Shaping an antibody Fv against a Halomonas cupin domain

The target is a cupin domain-containing protein from Halomonas, and the sequence used here may be just one domain of it.

Target sequence: MGAGFARWEGAEVAWTVLYDEVIFVIEGELEVTAAGETHRVTPGQMLWIPEGTELIYGGQALFGYALYPGNWKALHGME

Its site consists mostly of strand residues and adjoining loops, with a mix of acidic, small and hydrophobic side chains. The binder is an antibody Fv, made of a heavy (VH) and a light (VL) variable domain.

Starting design: VH: EVQLVESGGGLVKPGGSLKLSCAASGFTFSKHDMSWVRQTPEKRLELVAHILPKGKLTYYPDTVKGRFTISRDNAKNTLYLQMSSLKSEDTAMYYCTRDGYGGFILGYWGQGTTLTVSS VL: DIVMTQSHKFMSTSVGDRVSITCKASQDINDFFAWYQQRPGQSPKLLIYSADTRHTGVPDRFTGSGSGTDFTFTISSVQAEDLAVYYCQQQYRLPTTFGGGTKLEIK

A model of the two together, with the target as the first chain:
């Protein structure tokens, strides 16, 4: 299991997640677009993102995350 | 070796329709973002459409939204662009592109196919 | 949309010279930035991503620098095959957008 904190600073990034992930917003608002619907995640909310979800990240937020597996980069040849 | 080969370009009247194809090889097609990017006669590069690996999420700039549809057939390693309501402004070389490092980092480009829209 | 401006449409240089090409973004884009090369009659080719990281197989003479709004692409010792148009690109906001290109001519 990997875990950490990240700051999203307004970039709009298309990504297919390679892990199962939970995110929880500490400050600001994270925008997650999936399947044509935009979810706004605010402080005190969390979002479950299963592996393989196709999404666009946006917004500006400080958020925490936990993901599985923690060695996902090695498993996908990214390290 | 990554290879991307576009086809289906041609001459079309304004208001017409055309479908472009891109045959992909040399990589696991189903694991990569794909895009169509066009180069106008003035040599400007413009994103036309983007599609994620499973084909469930797509993106279009406003200039083509509602007129163009990107799709993929992962069993055939083929990317498509269905274009309709074509305008003279759509005249361009159309490139099939694959991501290099995620996002809109366009790591690999085909040789292009030309669309001309004229009355 | 974020506008990417390459103020020089043309530059002329000689083999062995150092040359720099600049690109300015209309807003802060951090390092969500790439450089592409398009040789005559060819499709564009990725050179640099994340502002300063070379794509696989790109020679060491090609470097990128900058962050925020001002970006620079440098060829440390120009070769004859570097005759091309160079494009910058931002990937910070959708839609991704490109500069107008800078044509490098080799004497």
């Amino acid at each position: 299991m990997g875990a950490g904190f990240a700051r999203w600073e307004g970039a709009e990034v298309a990504w297919t997640v390679l892990y199962d992930e939970v995110i929880f917003v500490i400050e600001g608002e994270l925008e997650v677009t999936a399947a044509g619907e935009t979810h706004r995640v605010t402080p005190g909310q969390m979002l479950w993102i299963p592996e393989g979800t196709e999404l666009i990240y946006g917004g500006q937020a400080l958020f925490g995350y936990a993901l599985y597996p923690g060695n996902w980069k090695a498993l996908h040849g990214m390290e | 070796e990554v290879q991307l080969v576009e086809s289906g370009g041609g001459l079309v009247k304004p208001g017409g329709s055309l479908k472009l194809s891109c045959a992909a090889s040399g990589f696991t097609f189903s694991k990569h973002d794909m895009s169509w990017v066009r180069q106008t006669p003035e040599k400007r590069l413009e994103l036309v459409a983007h599609i994620l690996p499973k084909g469930k999420l797509t993106y279009y700039p406003d200039t083509v939204k509602g007129r163009f549809t990107i799709s993929r057939d992962n069993a055939k390693n083929t990317l498509y662009l269905q274009m309709s309501s074509l305008k003279s402004e759509d005249t361009a070389m159309y490139y099939c592109t694959r991501d290099g490092y995620g996002g809109f980092i366009l790591g690999y480009w085909g040789q292009g196919t030309t669309l001309t829209v004229s009355s | 949309d974020i506008v990417m401006t390459q103020s020089h449409k043309f530059m002329s240089t000689s083999v062995g010279d150092r040359v720099s090409i600049t690109c300015k973004a209309s807003q802060d884009i951090n390092d969500f930035f790439a450089w592409y090369q398009q040789r005559p009659g060819q499709s564009p080719k990725l050179l640099i991503y994340s502002a300063d990281t070379r794509h696989t197989g790109v020679p060491d003479r090609f470097t990128g620098s900058g962050s925020g709004t001002d970006f620079t692409f440098t060829i440390s010792s120009v070769q004859a095959e570097d005759l091309a148009v160079y494009y910058c690109q931002q990937q910070y906001r959708l839609p991704t957008t490109f500069g107008g290109g800078t044509k490098l001519e080799i004497k």

Numbering is sequential along each chain and follows no antibody scheme. Binder residues are marked VH or VL, and unmarked ones belong to the target. All complexes here are predicted, and every outcome is computed from them rather than measured. Each variant is built on and compared with the baseline, the best design so far.

The first swap is Y to R at position 92 of VL, in CDR-L3. The tyrosine lies against G10 and A11, hydrogen bonds to the E9 backbone, and pairs its own backbone with that of E12. Predicted affinity decreases sharply, and no reliable pose emerges. A flexible, charged chain is probably a poor substitute for a flat ring over such small residues.

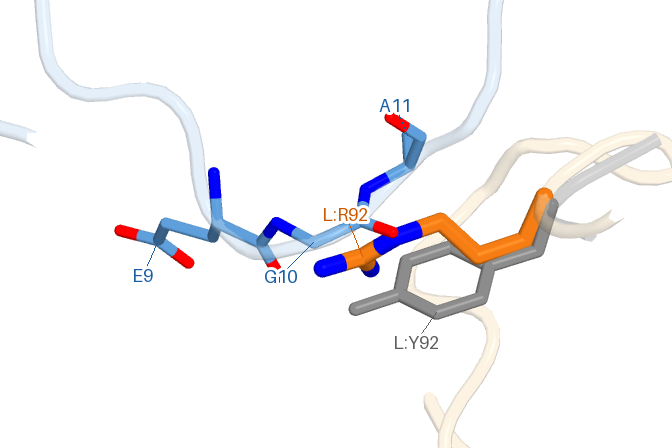
Y to R at VL position 92, overlaid on the baseline pose near E9, G10 and A11, with the old side chain gray, the new one orange and target residues blue. In every panel, a dashed line is a polar contact in that particular model; only those that persist from model to model count as bonds in the text.

In CDR-H2, a variant combines G to W at position 55 and L to Y at position 57 of VH. The glycine only grazes E54, while the leucine bonds to E54 through its backbone and packs against E54, L55 and I56. The modelled interaction gets much weaker, with no dependable placement. Two large rings may crowd the loop, though either could be responsible.

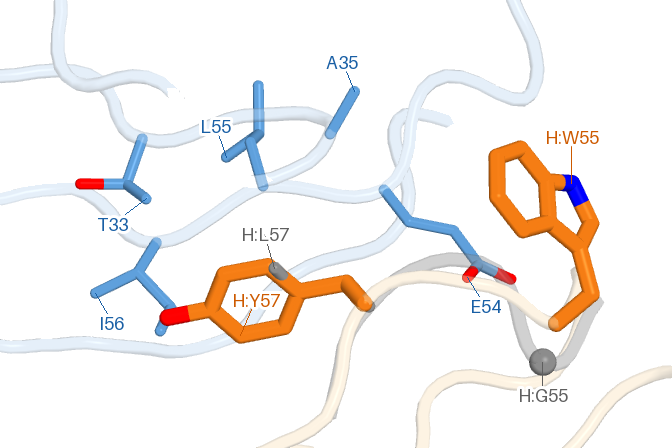
G to W at VH position 55 and L to Y at VH position 57, overlaid on the baseline pose near E54, L55 and I56.

Next, L to H at position 52 of VH joins Y to R at position 92 and L to K at position 94 of VL. VH L52 rests on E54 and VL Y92 covers G10 and A11. VL L94 touches E12 and I56 and makes a backbone hydrogen bond to E12. This variant underperforms badly in silico and has no trustworthy pose. The arginine alone already does that, so little is learned about the other swaps.

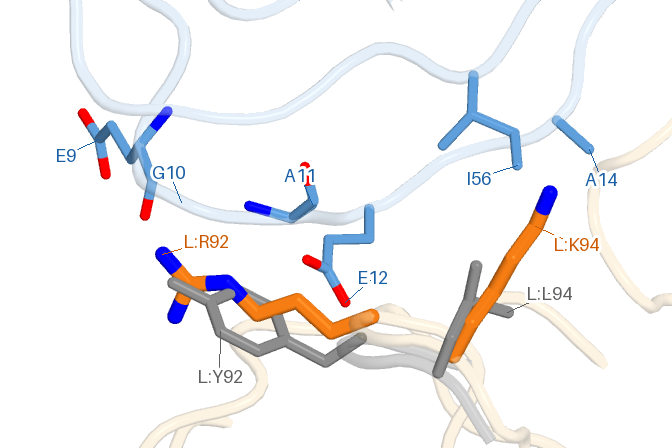
Y to R at VL position 92 and L to K at VL position 94, overlaid on the baseline pose near G10, A11, E12 and I56.

P to N at position 53 of VH replaces a proline that packs against T16. Predicted affinity decreases, and the binding geometry becomes uncertain. The polar amide may be less suited to resting on the threonine's methyl group.

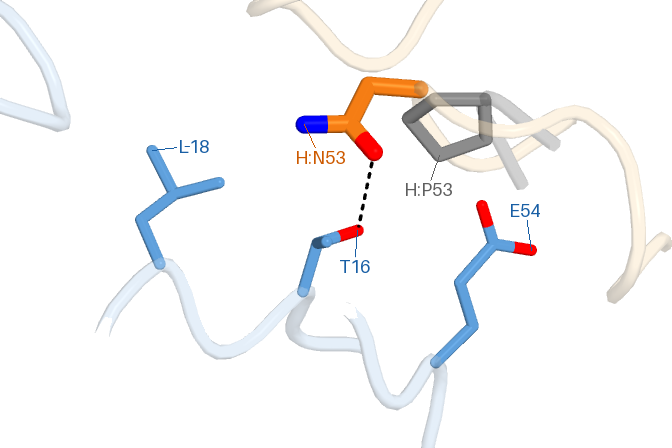
P to N at VH position 53, beside T16, L18 and E54.

Another variant pairs L to H at position 52 of VH with Y to T at position 92 of VL, altering the side chains on E54 and on G10 and A11, respectively. The modelled interaction gets far weaker, and no convincing complex forms. Threonine probably covers less surface than the ring, but its effect cannot be separated from the histidine's.

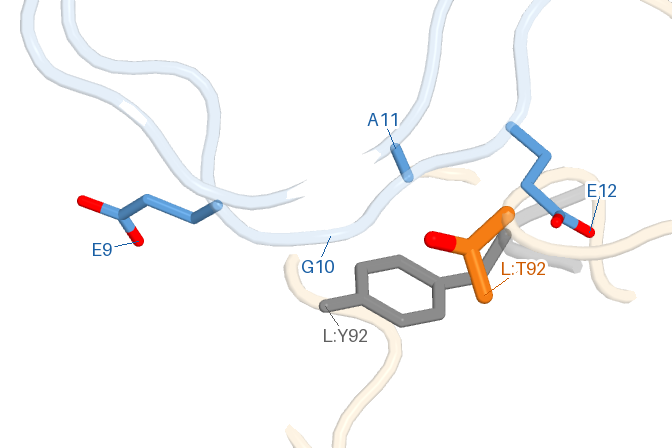
Y to T at VL position 92, overlaid on the baseline pose near E9, G10, A11 and E12.

L to S at position 52 of VH changes only the leucine lying against E54. The variant underperforms by a wide margin in silico, without a settled pose. This suggests that nonpolar bulk matters here, since even a glutamate offers methylene groups to pack against.

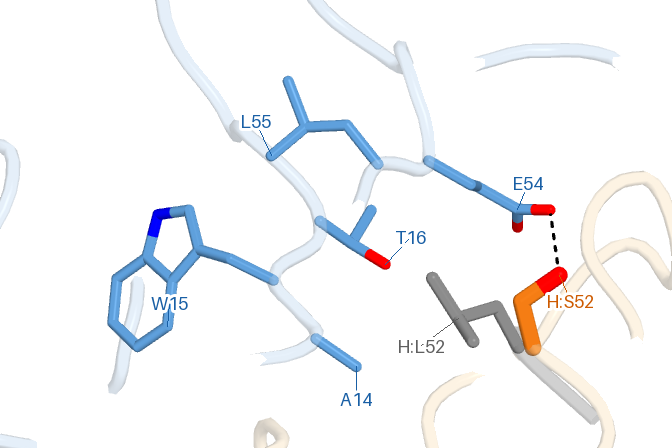
L to S at VH position 52, among A14, W15, T16, E54 and L55.

Y to F at position 92 of VL removes the hydroxyl from the ring that covers G10 and A11 and bonds to the E9 backbone. Predicted affinity increases, and this becomes the baseline. The bond to E9 disappears, while the packing and the backbone pairing with E12 remain. The ring thus seems to be what counts, and the hydroxyl's bond may not repay the cost of shedding water.

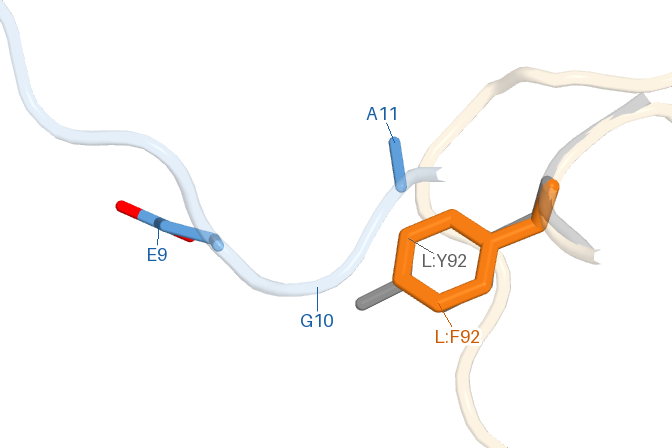
Y to F at VL position 92, beside E9, G10 and A11.

In VH, L to Q at position 52 comes with P to T at position 53. In the new baseline, the leucine contacts A14 and E54, and the proline just brushes T16 and E54. The modelled interaction gets weaker. Yet VH Q52 packs against W15 and E54 and bonds to T16 and the L55 backbone, VH T53 rests on T16, and VH D33 also bonds to T16. VH K54 loses its packing on E54, and VL L94 its packing on E12. The added polar bonds apparently do not make up for the nonpolar fit they replace.

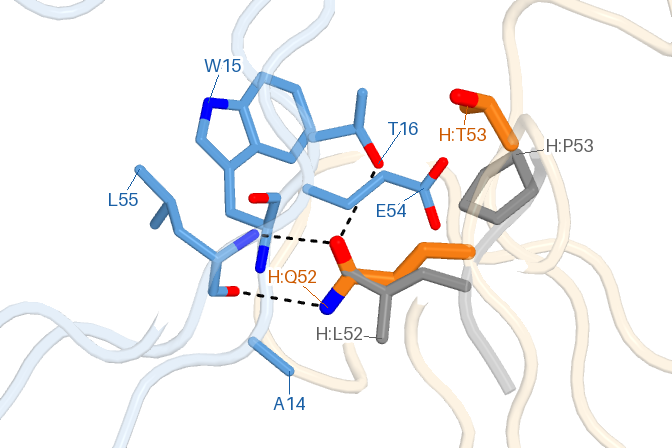
L to Q at VH position 52 and P to T at VH position 53, near A14, W15, T16, E54 and L55.

The next variant carries Y to A at position 101 and G to M at position 102 of VH, plus R to N at position 93 of VL. Neither CDR-H3 residue touches the target consistently, whereas the arginine bonds to the G10 backbone and forms a packed salt bridge with E12. Predicted affinity decreases steeply, leaving no credible pose. Loss of the positive charge could contribute, as could a reshaped CDR-H3.

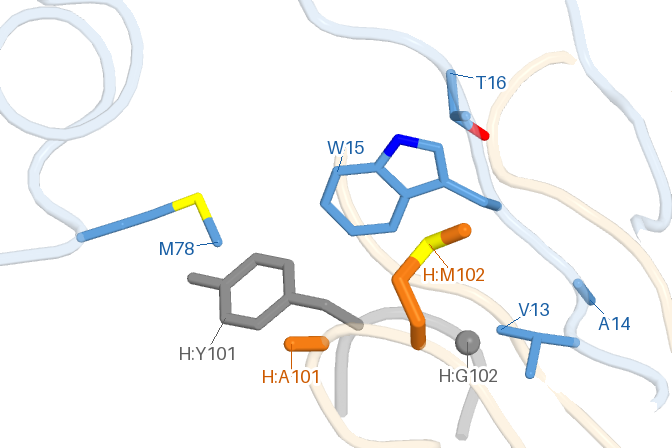
Y to A at VH position 101 and G to M at VH position 102, overlaid on the baseline pose near V13, A14, W15 and T16.

G to P at position 102 of VH is then paired with R to K at position 93 of VL, again changing a glycine without lasting contacts and the arginine that meets G10 and E12. The pair outperforms the baseline in silico, and both swaps are kept. VL K93 preserves the arginine's contacts, including the salt bridge. VH P102 packs against V13 and W15, while VH G103 and VH F104 engage A14. Proline may steady the loop against the strand, although neither swap is tested alone.

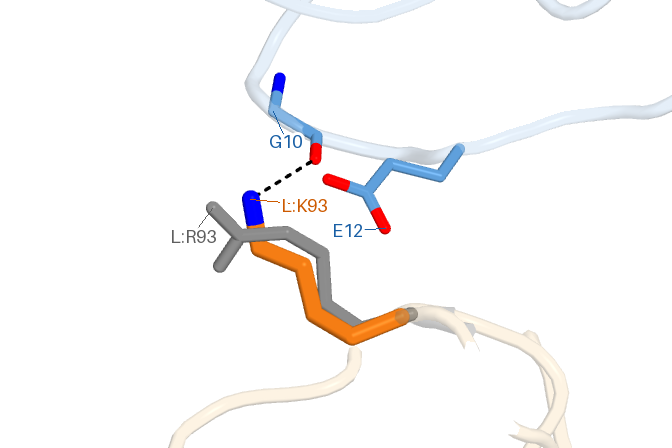
R to K at VL position 93, beside G10 and E12.

Three swaps follow: P to L at position 53 and G to A at position 107 of VH, and N to Q at position 30 of VL. Only the proline has a steady contact, with T16. The modelled interaction gets stronger, and all three enter the baseline. VH L53 keeps that packing and adds a backbone hydrogen bond to E54, plausibly because leucine has the backbone NH that proline lacks. Asparagine and threonine have one too, so a nonpolar side chain probably matters as well. VH L52 gains packing on A14 and W15, VL Q30 grazes E9, and VH A107 stays clear. The recent contacts of VH P102 and VH G103 vanish, and no single swap can claim the gain.

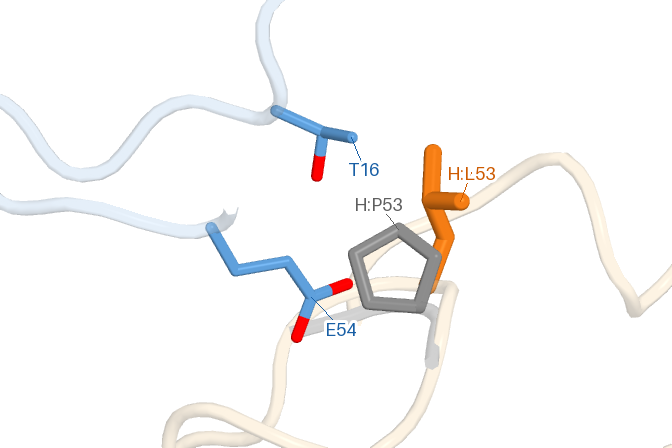
P to L at VH position 53, beside T16 and E54.

In VL, Q to N at position 91 accompanies K to N at position 93. The glutamine skims E12, and the lysine packs against it while bonding to the G10 backbone. Predicted affinity decreases greatly. VL N93 retains both contacts and VL N91 loses only a marginal one, so the contacts do not explain the size of the drop. Removing a positive charge beside E12 is one possible cause.

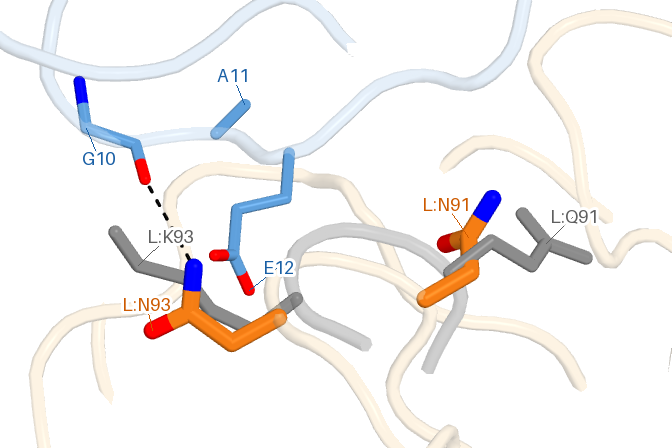
Q to N at VL position 91 and K to N at VL position 93, near G10, A11 and E12.

F to L at position 92 and L to F at position 94 of VL exchange the ring on G10 and A11 with the leucine on E12 and I56. The result heavily underperforms in silico and cannot be placed with confidence. Both positions stay hydrophobic, which suggests that shape matters too.

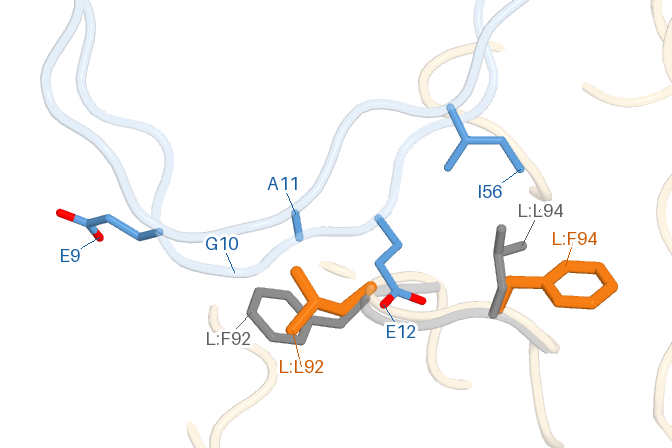
F to L at VL position 92 and L to F at VL position 94, overlaid on the baseline pose near G10, A11, E12 and I56.

F to L at position 92 of VL, the ring over G10 and A11, now comes with K to H at position 56 of VH, whose backbone bonds to E54. The modelled interaction gets weaker. VH H56 keeps that bond, and VL L92 still reaches A11 and E12 but no longer G10. This fits a need for a broad ring, though the lost lysine charge may also count.

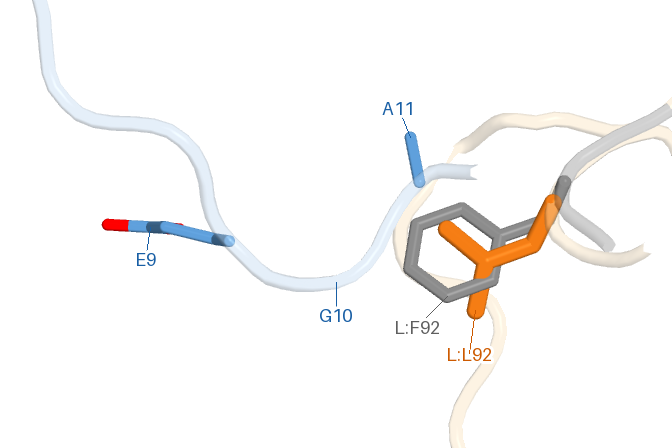
F to L at VL position 92, beside E9, G10 and A11.

Another VL variant combines Q to L at position 91, F to Y at position 92 and K to R at position 93. The glutamine lightly touches E12, the ring covers G10 and A11, and the lysine meets G10 and E12. Predicted affinity decreases. The contacts are unchanged except for a restored bond from VL Y92 to the E9 backbone, so they offer no explanation. The result agrees with the earlier preference for phenylalanine without isolating it.

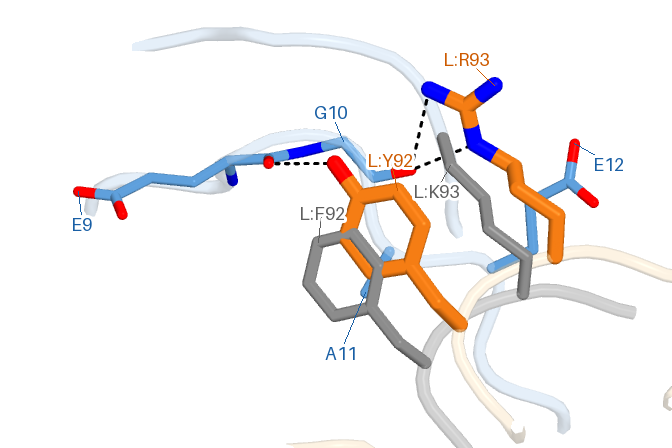
F to Y at VL position 92 and K to R at VL position 93, near E9, G10, A11 and E12.

L to Y at position 94 of VL replaces the leucine that spans E12 and I56. This variant underperforms in silico. The tyrosine keeps the backbone bond and the packing at E12 but loses I56, suggesting that a branched aliphatic chain fits against the isoleucine better than a ring does.

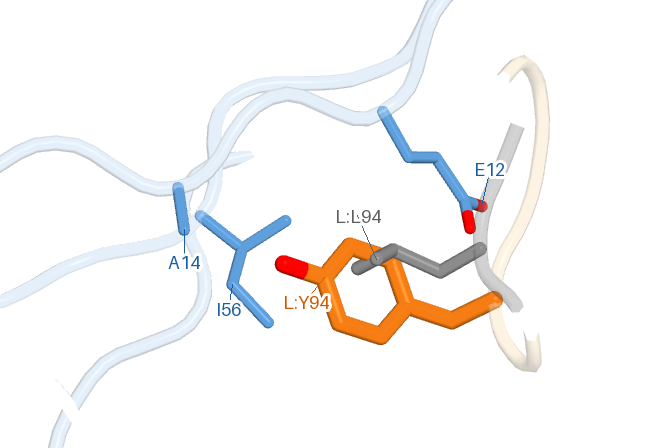
L to Y at VL position 94, beside E12, A14 and I56.

In VH, D to Q at position 33 is combined with K to Y at position 54. The aspartate makes only glancing contact with A14 and T16, while the lysine packs against G52 and E54 and bonds to E54 through its backbone. The modelled interaction gets stronger, and both swaps are carried forward. VH Q33 bonds to the A14 backbone, and VH Y54 extends the lysine's contacts to T16 and L18. VH L53 gains a backbone bond to T16, though VL L94 stops packing on E12. The longer, neutral amide and the broader ring may both help.

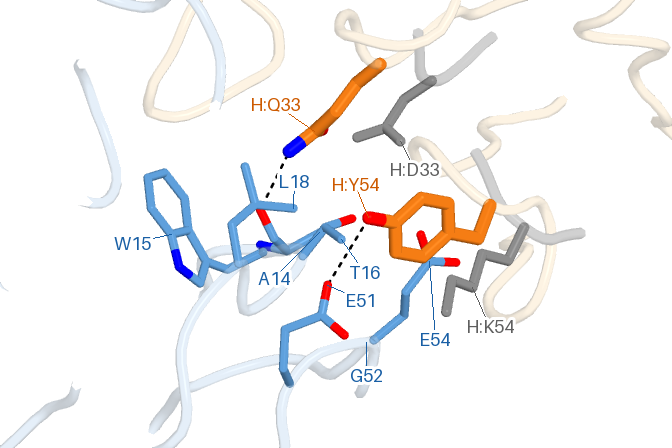
D to Q at VH position 33 and K to Y at VH position 54, near A14, T16, L18, G52 and E54.

This variant is the best overall. It far outperforms the starting design in silico, and its interface is predicted with confidence. It differs from the start by VH Q33, VH L53, VH Y54, VH P102 and VH A107, and by VL Q30, VL F92 and VL K93.

Final design: VH: EVQLVESGGGLVKPGGSLKLSCAASGFTFSKHQMSWVRQTPEKRLELVAHILLYGKLTYYPDTVKGRFTISRDNAKNTLYLQMSSLKSEDTAMYYCTRDGYPGFILAYWGQGTTLTVSS VL: DIVMTQSHKFMSTSVGDRVSITCKASQDIQDFFAWYQQRPGQSPKLLIYSADTRHTGVPDRFTGSGSGTDFTFTISSVQAEDLAVYYCQQQFKLPTTFGGGTKLEIK

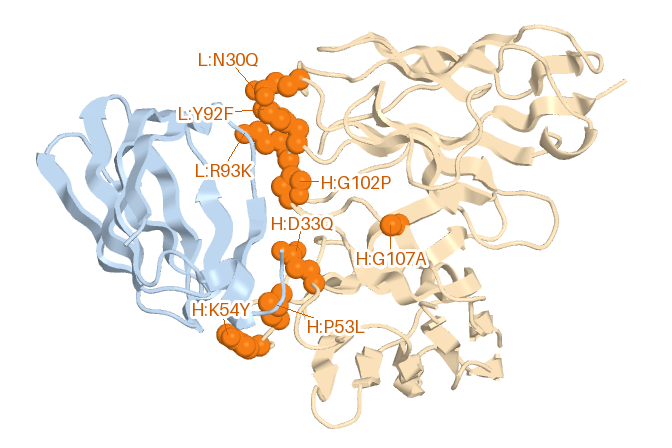
The final complex, with the target pale blue, the binder pale orange and the side chains that differ from the start as orange spheres.

For this target, the predictions favor a grip built mainly on two loops. CDR-H2 surrounds E54 with backbone hydrogen bonds and presents nonpolar surfaces: VH L52 to A14, W15 and E54, VH L53 to T16, VH Y54 to T16, L18 and G52, and VH L57 to E54, L55 and I56. CDR-L3 pairs with the E12 backbone and does best with phenylalanine at VL 92 over G10 and A11, a positive side chain at VL 93 beside E12, and leucine at VL 94 against I56. At the edges, VH Q33 and VL Q30 bond to the target backbone, VH Y101 rests on W15, and VH K31 meets H76.

The predictions disfavor polar side chains at VH 52 and VH 53, loss of the ring at VL 92, and a ring at VL 94. Asparagine at VL 93 and large aromatics at VH 55 and VH 57 also look unfavorable, though they appear only in combined swaps. Extra hydrogen bonds do not reliably raise predicted affinity here, and the favored designs keep their backbone bonds while fitting nonpolar side chains closely to the target.